# Tuning a minibinder against TrmB

The target is the sugar-specific transcriptional regulator TrmB, from Halobacteria.

Target sequence: MLAGTPTVVEIVDTLLDLPARRESDESELAELAGVSRRSAQSHTETLVRAGVLTEVPGTTPQRYRVDEDSEVVEHLWELDAAVARSGPTRD

Starting binder sequence: MSESNKAKIRIYELLLEIAASMISFLSSRAEKARKKGDKEKEERAKEQLEEFIEIYESIEEDIEELA

Folding the sequences together gives this model.
Amino acid sequence: MLAGTPTVVEIVDTLLDLPARRESDESELAELAGVSRRSAQSHTETLVRAGVLTEVPGTTPQRYRVDEDSEVVEHLWELDAAVARSGPTRD
Amino acid sequence: MSESNKAKIRIYELLLEIAASMISFLSSRAEKARKKGDKEKEERAKEQLEEFIEIYESIEEDIEELA
């Protein structure tokens, strides 16, 4: 399981740890998430289409930030908060 | 179905997998606490379990609306 953890999960987990306005390119996301550049490139397109990320206009290389107005991101934050409340150190 | 909606469903399905894992984990925690007679821990685990079930169901509803 750990060796086969879906790389998109690693990228999403990384995005949750960043400030919402943090801008990152694909290379930076790959490094932060601990995944290959190819995996980051592949999943960034999906995350933009899903409304998790938005493209920052006029940047080269293309940079992305979390889409704070997205319904998908709202679910992501709700789930993340619930997980944090359920951890060994909560309460 | 649009490519945007397909991508949303893919992300939602990942969130469902995470929520399901938490539901399984918390069900086990509640049962262990029940067997030990630890009522406070059991009730806490059950409250957390209900939280993840609600999240799971909310996401399922959104997937159905997109499909």

All structures and effects here are computed predictions, so real binding may differ.

## Design 1: Position 52

According to the structural model, asparagine in place of the binder's Phe52 decreases binding. From the second helix, phenylalanine rests against target Leu79, Ala82, Val83 and Ser86. The smaller, polar asparagine only grazes this mostly greasy patch, which probably explains the loss. Phe52 stays.

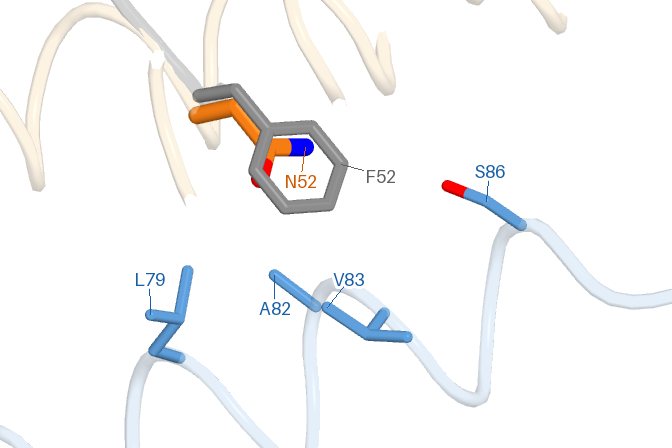
Asparagine (orange) in place of binder Phe52 (gray), with target Leu79, Ala82, Val83 and Ser86 in blue. The close-ups each come from a single predicted structure, whose polar contacts are dashed; some don't hold up in repeat predictions, and the text doesn't count them.

## Design 2: Position 11

The predicted outcome of methionine in place of Ile11, on the binder's first helix, is a loss of binding. Methionine keeps target Val72 but trades Leu47 for Val12 and Val52. Both side chains are hydrophobic, so isoleucine's branched shape may matter.

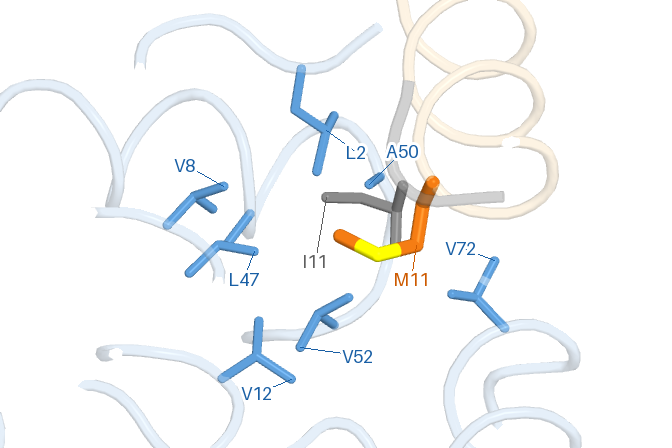
Methionine in place of binder Ile11, among target Val12, Leu47, Val52 and Val72.

## Design 3: Position 7

With phenylalanine in place of Ala7, the binder is expected to bind far less strongly than the starting design. This first-helix alanine nestles against target Arg49 and Ala50. The variant cannot be placed reliably on the target, perhaps because the ring has no room.

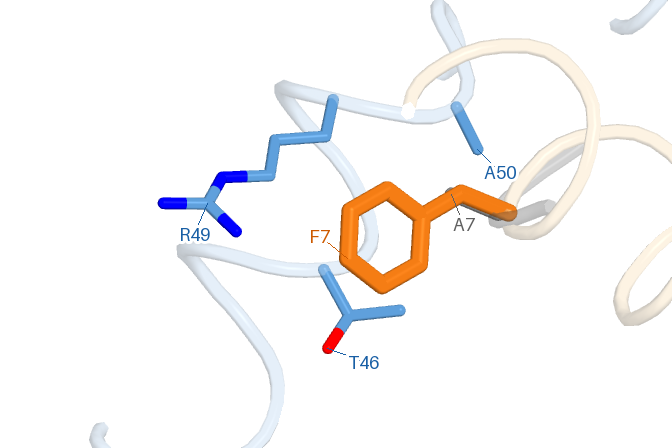
Phenylalanine in place of binder Ala7, beside target Thr46, Arg49 and Ala50.

## Design 4: Position 62

In the model, serine in place of the binder's Asp62 increases binding. Late in the second helix, aspartate hydrogen-bonds to target His75 but sits near the target's negative Glu71. Neutral serine hydrogen-bonds to each and probably relieves that repulsion, although binder Glu65 now approaches Glu71. This becomes the best design so far.

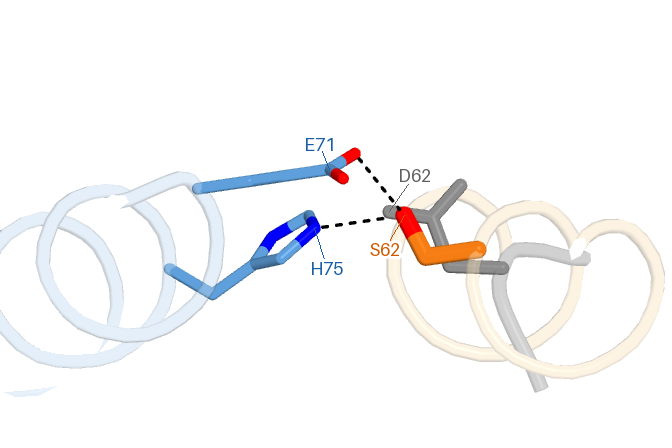
Serine in place of binder Asp62, with target Glu71 and His75.

## Design 5: Position 28

The computed outcome of asparagine in place of the binder's Ser28 is no real change in binding. Neither side chain makes lasting contact with the target from this first-helix position, and serine stays.

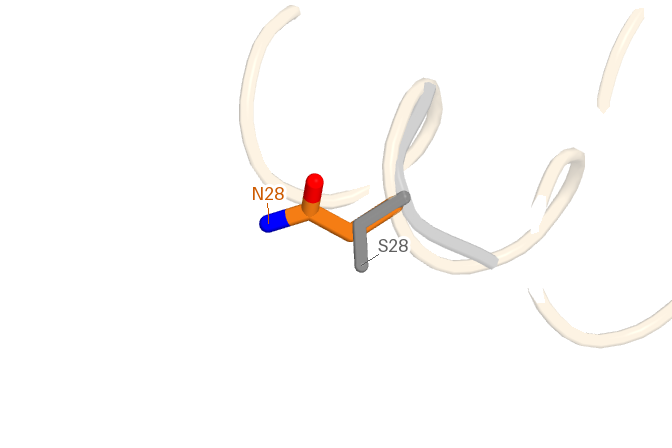
Asparagine in place of binder Ser28, with no target residue near enough to draw.

## Design 6: Positions 8 and 12

A binder with alanine in place of Lys8 and phenylalanine in place of Tyr12 is predicted to bind less strongly than the best design so far. On the first helix, alanine keeps lysine's contact with target Ala50 but loses Val72, while phenylalanine meets target Val72 and His75 as tyrosine does. Shortening Lys8 may be the cause, but neither mutation is tested alone.

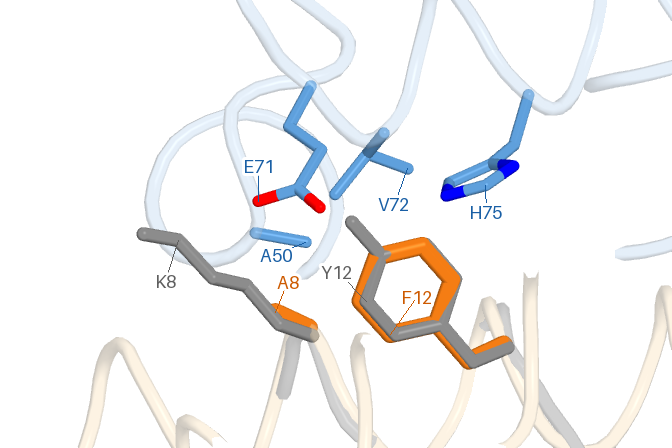
Alanine and phenylalanine in place of binder Lys8 and Tyr12, near target Ala50, Val72 and His75.

## Design 7: Position 11

According to the model, asparagine in place of the binder's Ile11 sharply decreases binding. Isoleucine lies against target Leu47 and Val72, whereas the variant has no dependable bound arrangement. Burying a polar amide among those hydrocarbon side chains is probably costly.

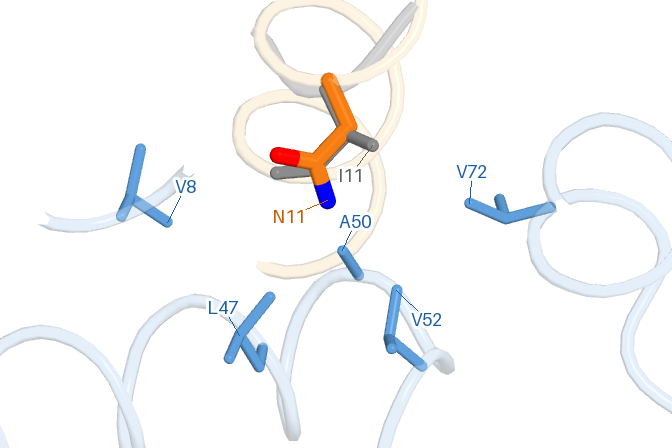
Asparagine in place of binder Ile11, overlaid on the earlier design's pose beside target Leu47 and Val72.

## Design 8: Position 18

The modelled result of aspartate in place of the binder's Ile18 is essentially unchanged binding. Isoleucine leans on target Leu79 from the first helix, while aspartate merely brushes it, suggesting that this contact contributes little. The mutation is not kept.

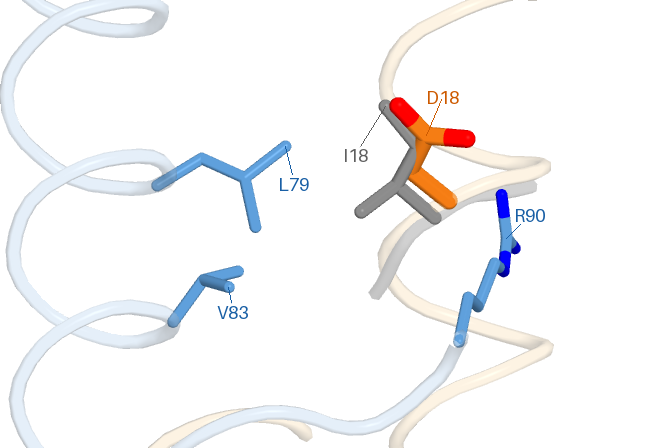
Aspartate in place of binder Ile18, with target Leu79, Val83 and Arg90.

## Design 9: Position 62

With alanine in place of Ser62, the binder is expected to bind about as strongly as the best design so far. Serine's hydrogen bonds to target Glu71 and His75 disappear, while binder Tyr12 gains one to His75. Removing aspartate's charge may therefore matter more than making serine's bonds. Serine stays.

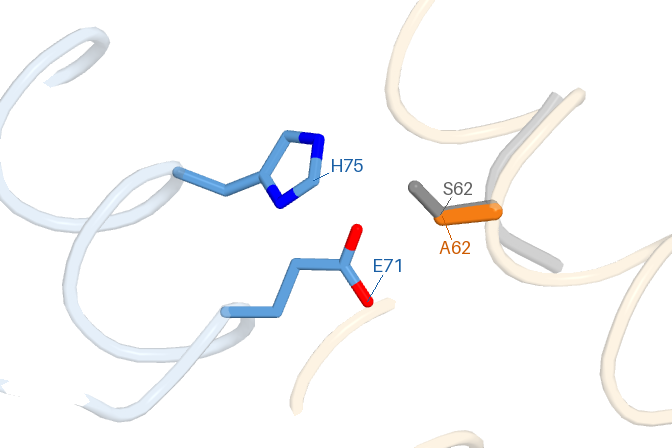
Alanine in place of binder Ser62, beside target Glu71 and His75.

## Design 10: Positions 18 and 48

In the model, arginine in place of the binder's Ile18 and asparagine in place of its Gln48 together increase binding. Arginine's long stem still touches target Leu79, and its positive tip forms a salt bridge with target Asp13. On the second helix, asparagine preserves glutamine's contact with target Ser86.

Elsewhere, binder Phe25 meets target Thr89, and binder Arg29 hydrogen-bonds to the target backbone at Ser86 and Pro88. The salt bridge plausibly helps, though its effect is not isolated. Both mutations carry forward.

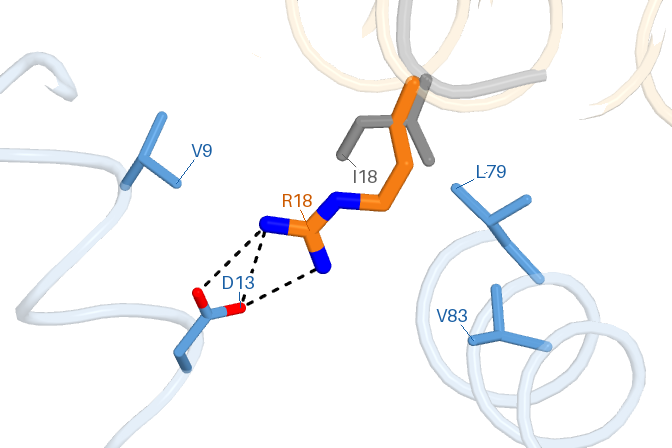
Arginine in place of binder Ile18, with target Val9, Asp13, Leu79 and Val83.

## Design 11: Positions 55 and 59

The predicted outcome of phenylalanine in place of Ile55 and aspartate in place of Ile59, on the binder's second helix, is a large loss of binding. Phenylalanine retains contact with target Glu78 and Leu79, while aspartate swaps packing against target His75 for a hydrogen bond. Binder Ser62 loses its hydrogen bonds, and binder Ile11 shifts from target Leu47 to Val52. The added bulk, charge or both may unseat the helices.

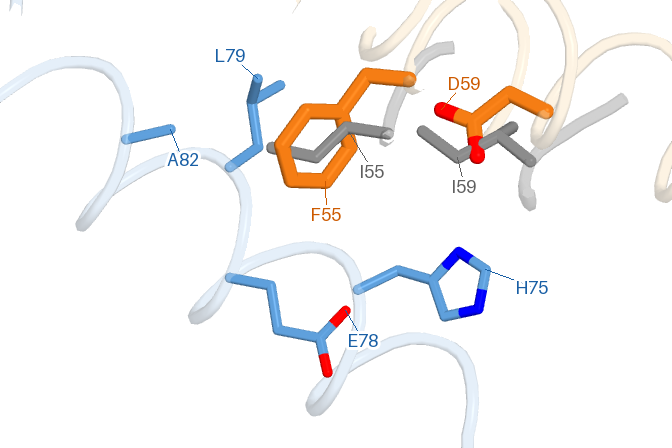
Phenylalanine and aspartate in place of binder Ile55 and Ile59, near target His75, Glu78 and Leu79.

## Design 12: Positions 7, 48 and 51

A binder with isoleucine in place of Ala7, isoleucine in place of Asn48 and arginine in place of Glu51 is predicted to bind far more weakly than the best design so far. The isoleucines add contacts with target Thr46 and Arg85, respectively, but binder Ile11 loses target Leu47 and Val72. Glu51's salt bridge to target Arg85 also goes; binder Glu47 forms another, but binder Arg44 brings a like charge close. Crowding at position 7 and the charge reversal could each contribute.

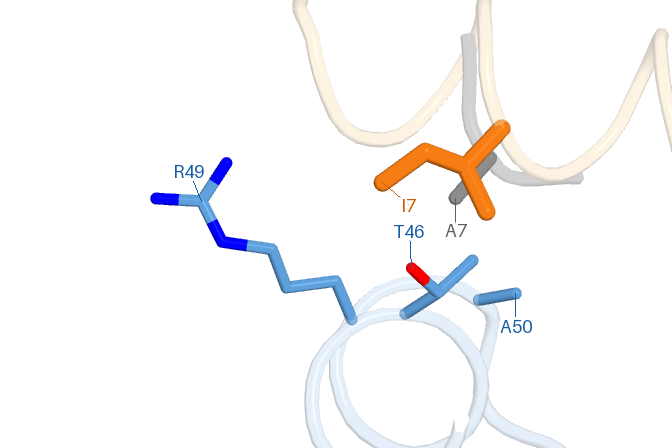
Isoleucine in place of binder Ala7, beside target Thr46, Arg49 and Ala50.

## Design 13: Position 14

According to the model, glutamine in place of Leu14, on the binder's first helix, decreases binding. Glutamine keeps leucine's contact with target Val9, hydrogen-bonds to its backbone and also reaches Val8, while binder Ile55 loses target Glu78. The new bond may not repay the cost of putting a polar group against valines.

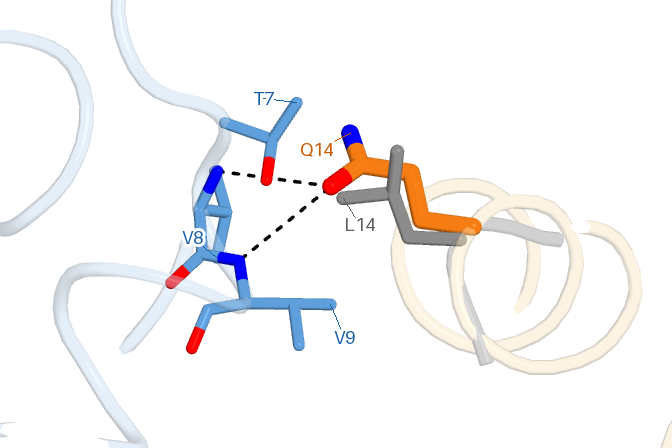
Glutamine in place of binder Leu14, with target Thr7, Val8 and Val9.

## Design 14: Positions 8, 15 and 55

The computed outcome of tryptophan in place of the binder's Lys8, isoleucine in place of Leu15 and histidine in place of Ile55 is a large loss of binding. The original residues cover target Ala50, Val72, His75, Leu76, Glu78 and Leu79. The variant's placement is too uncertain for contacts to show which mutation is responsible.

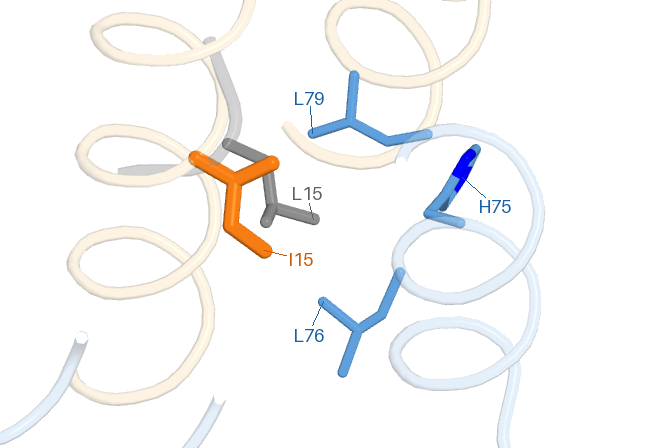
Isoleucine in place of binder Leu15, overlaid on the earlier design's pose beside target His75, Leu76 and Leu79.

## Design 15: Positions 51, 55 and 62

With aspartate in place of Glu51, glutamate in place of Ile55 and tyrosine in place of Ser62, the binder is expected to bind less strongly than the best design so far. Aspartate preserves the salt bridge to target Arg85, but glutamate puts a negative charge beside target Glu78. Tyrosine engages target His75 without bonding to Glu71, and binder Ile59 loses His75. Repulsion is a plausible cause, though not an isolated one.

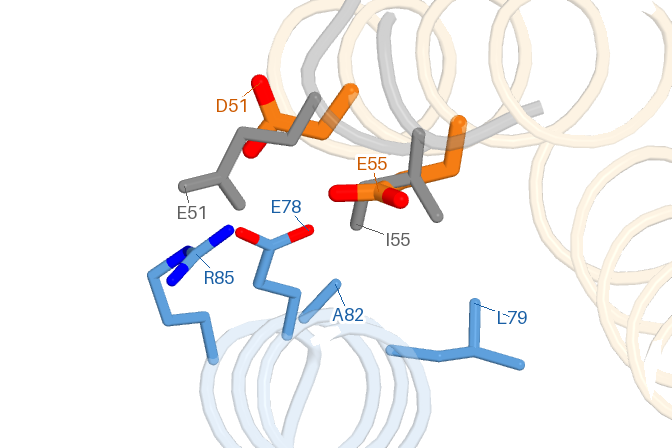
Aspartate and glutamate in place of binder Glu51 and Ile55, near target Glu78, Leu79 and Arg85.

## Design 16: Positions 10, 29 and 52

In the model, phenylalanine in place of the binder's Arg10, asparagine in place of Arg29 and histidine in place of Phe52 together increase binding. On the first helix, Arg10 only skims target Thr46, whereas phenylalanine settles against Thr46 and Val8. Asparagine gives up Arg29's links to target Ser86, Pro88 and Asp91, and histidine keeps target Ala82 and Val83 but loses Leu79. The new hydrophobic packing may outweigh these losses, but the credit belongs to the set. All three carry forward.

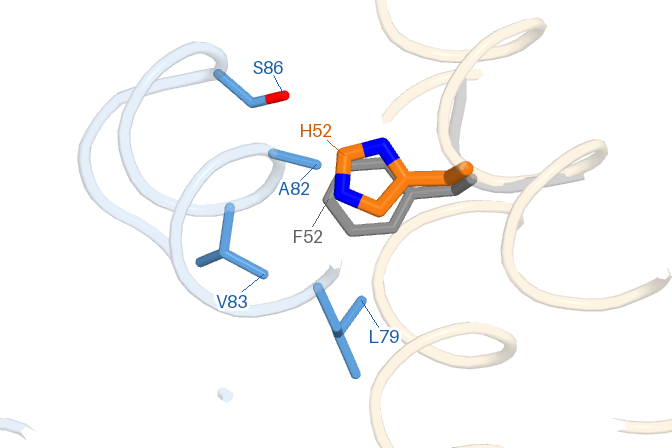
Histidine in place of binder Phe52, with target Leu79, Ala82, Val83 and Ser86.

## Design 17: Positions 12, 52 and 58

The predicted outcome of isoleucine in place of the binder's Tyr12, methionine in place of His52 and phenylalanine in place of Ser58 is a loss of binding. Isoleucine keeps target Val72 but loses His75, which phenylalanine now presses against from the second helix. Methionine retains target Ala82 and Val83, while binder Glu51 loses Ala82. These mixed changes offer no clear explanation.

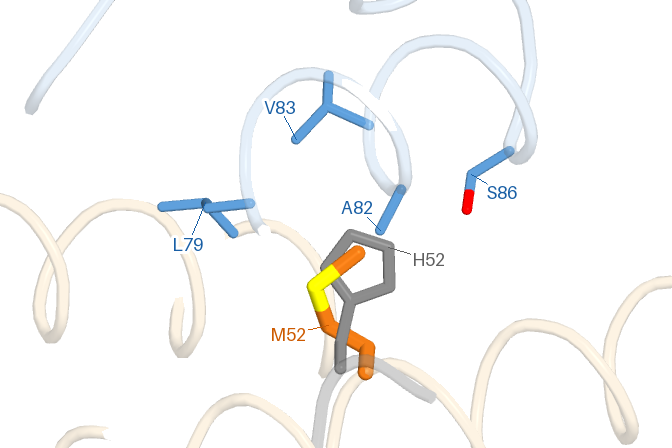
Methionine in place of binder His52, with target Leu79, Ala82, Val83 and Ser86.

## The best design overall

Design 16 is the best, with a confidently modelled interface and far stronger predicted binding than the start. Its mutations give the binder Phe10, Arg18, Asn29, Asn48, His52 and Ser62.

Final binder sequence: MSESNKAKIFIYELLLERAASMISFLSSNAEKARKKGDKEKEERAKENLEEHIEIYESIEESIEELA

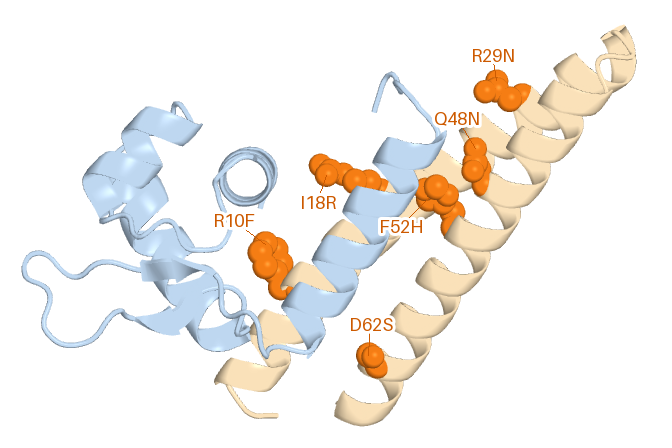
The final complex, with the target pale blue, the binder pale orange and mutated side chains as orange spheres.

## What TrmB wants from a binder

The predictions favor a closely fitted hydrophobic core. On the binder's first helix, that means a small alanine at position 7, isoleucine at 11 against target Leu47 and Val72, and leucine at 14 against target Val9. Binder Lys8, Tyr12, Leu15, Ile55 and Ile59 line the target helix from Val72 to Leu79 and seem worth keeping, though they change only in combinations. At binder position 52, the favored designs carry a ring, and the best adds another at 10.

Around that core, the predictions favor compatible charges: a small neutral residue at binder position 62 near target Glu71 and, more tentatively, arginine at 18 facing target Asp13 and an acid at 51 facing target Arg85. They disfavor bulk at binder position 7, polar amides at 11, 14 and 52, and negative charge beside target Glu71 or, less certainly, Glu78.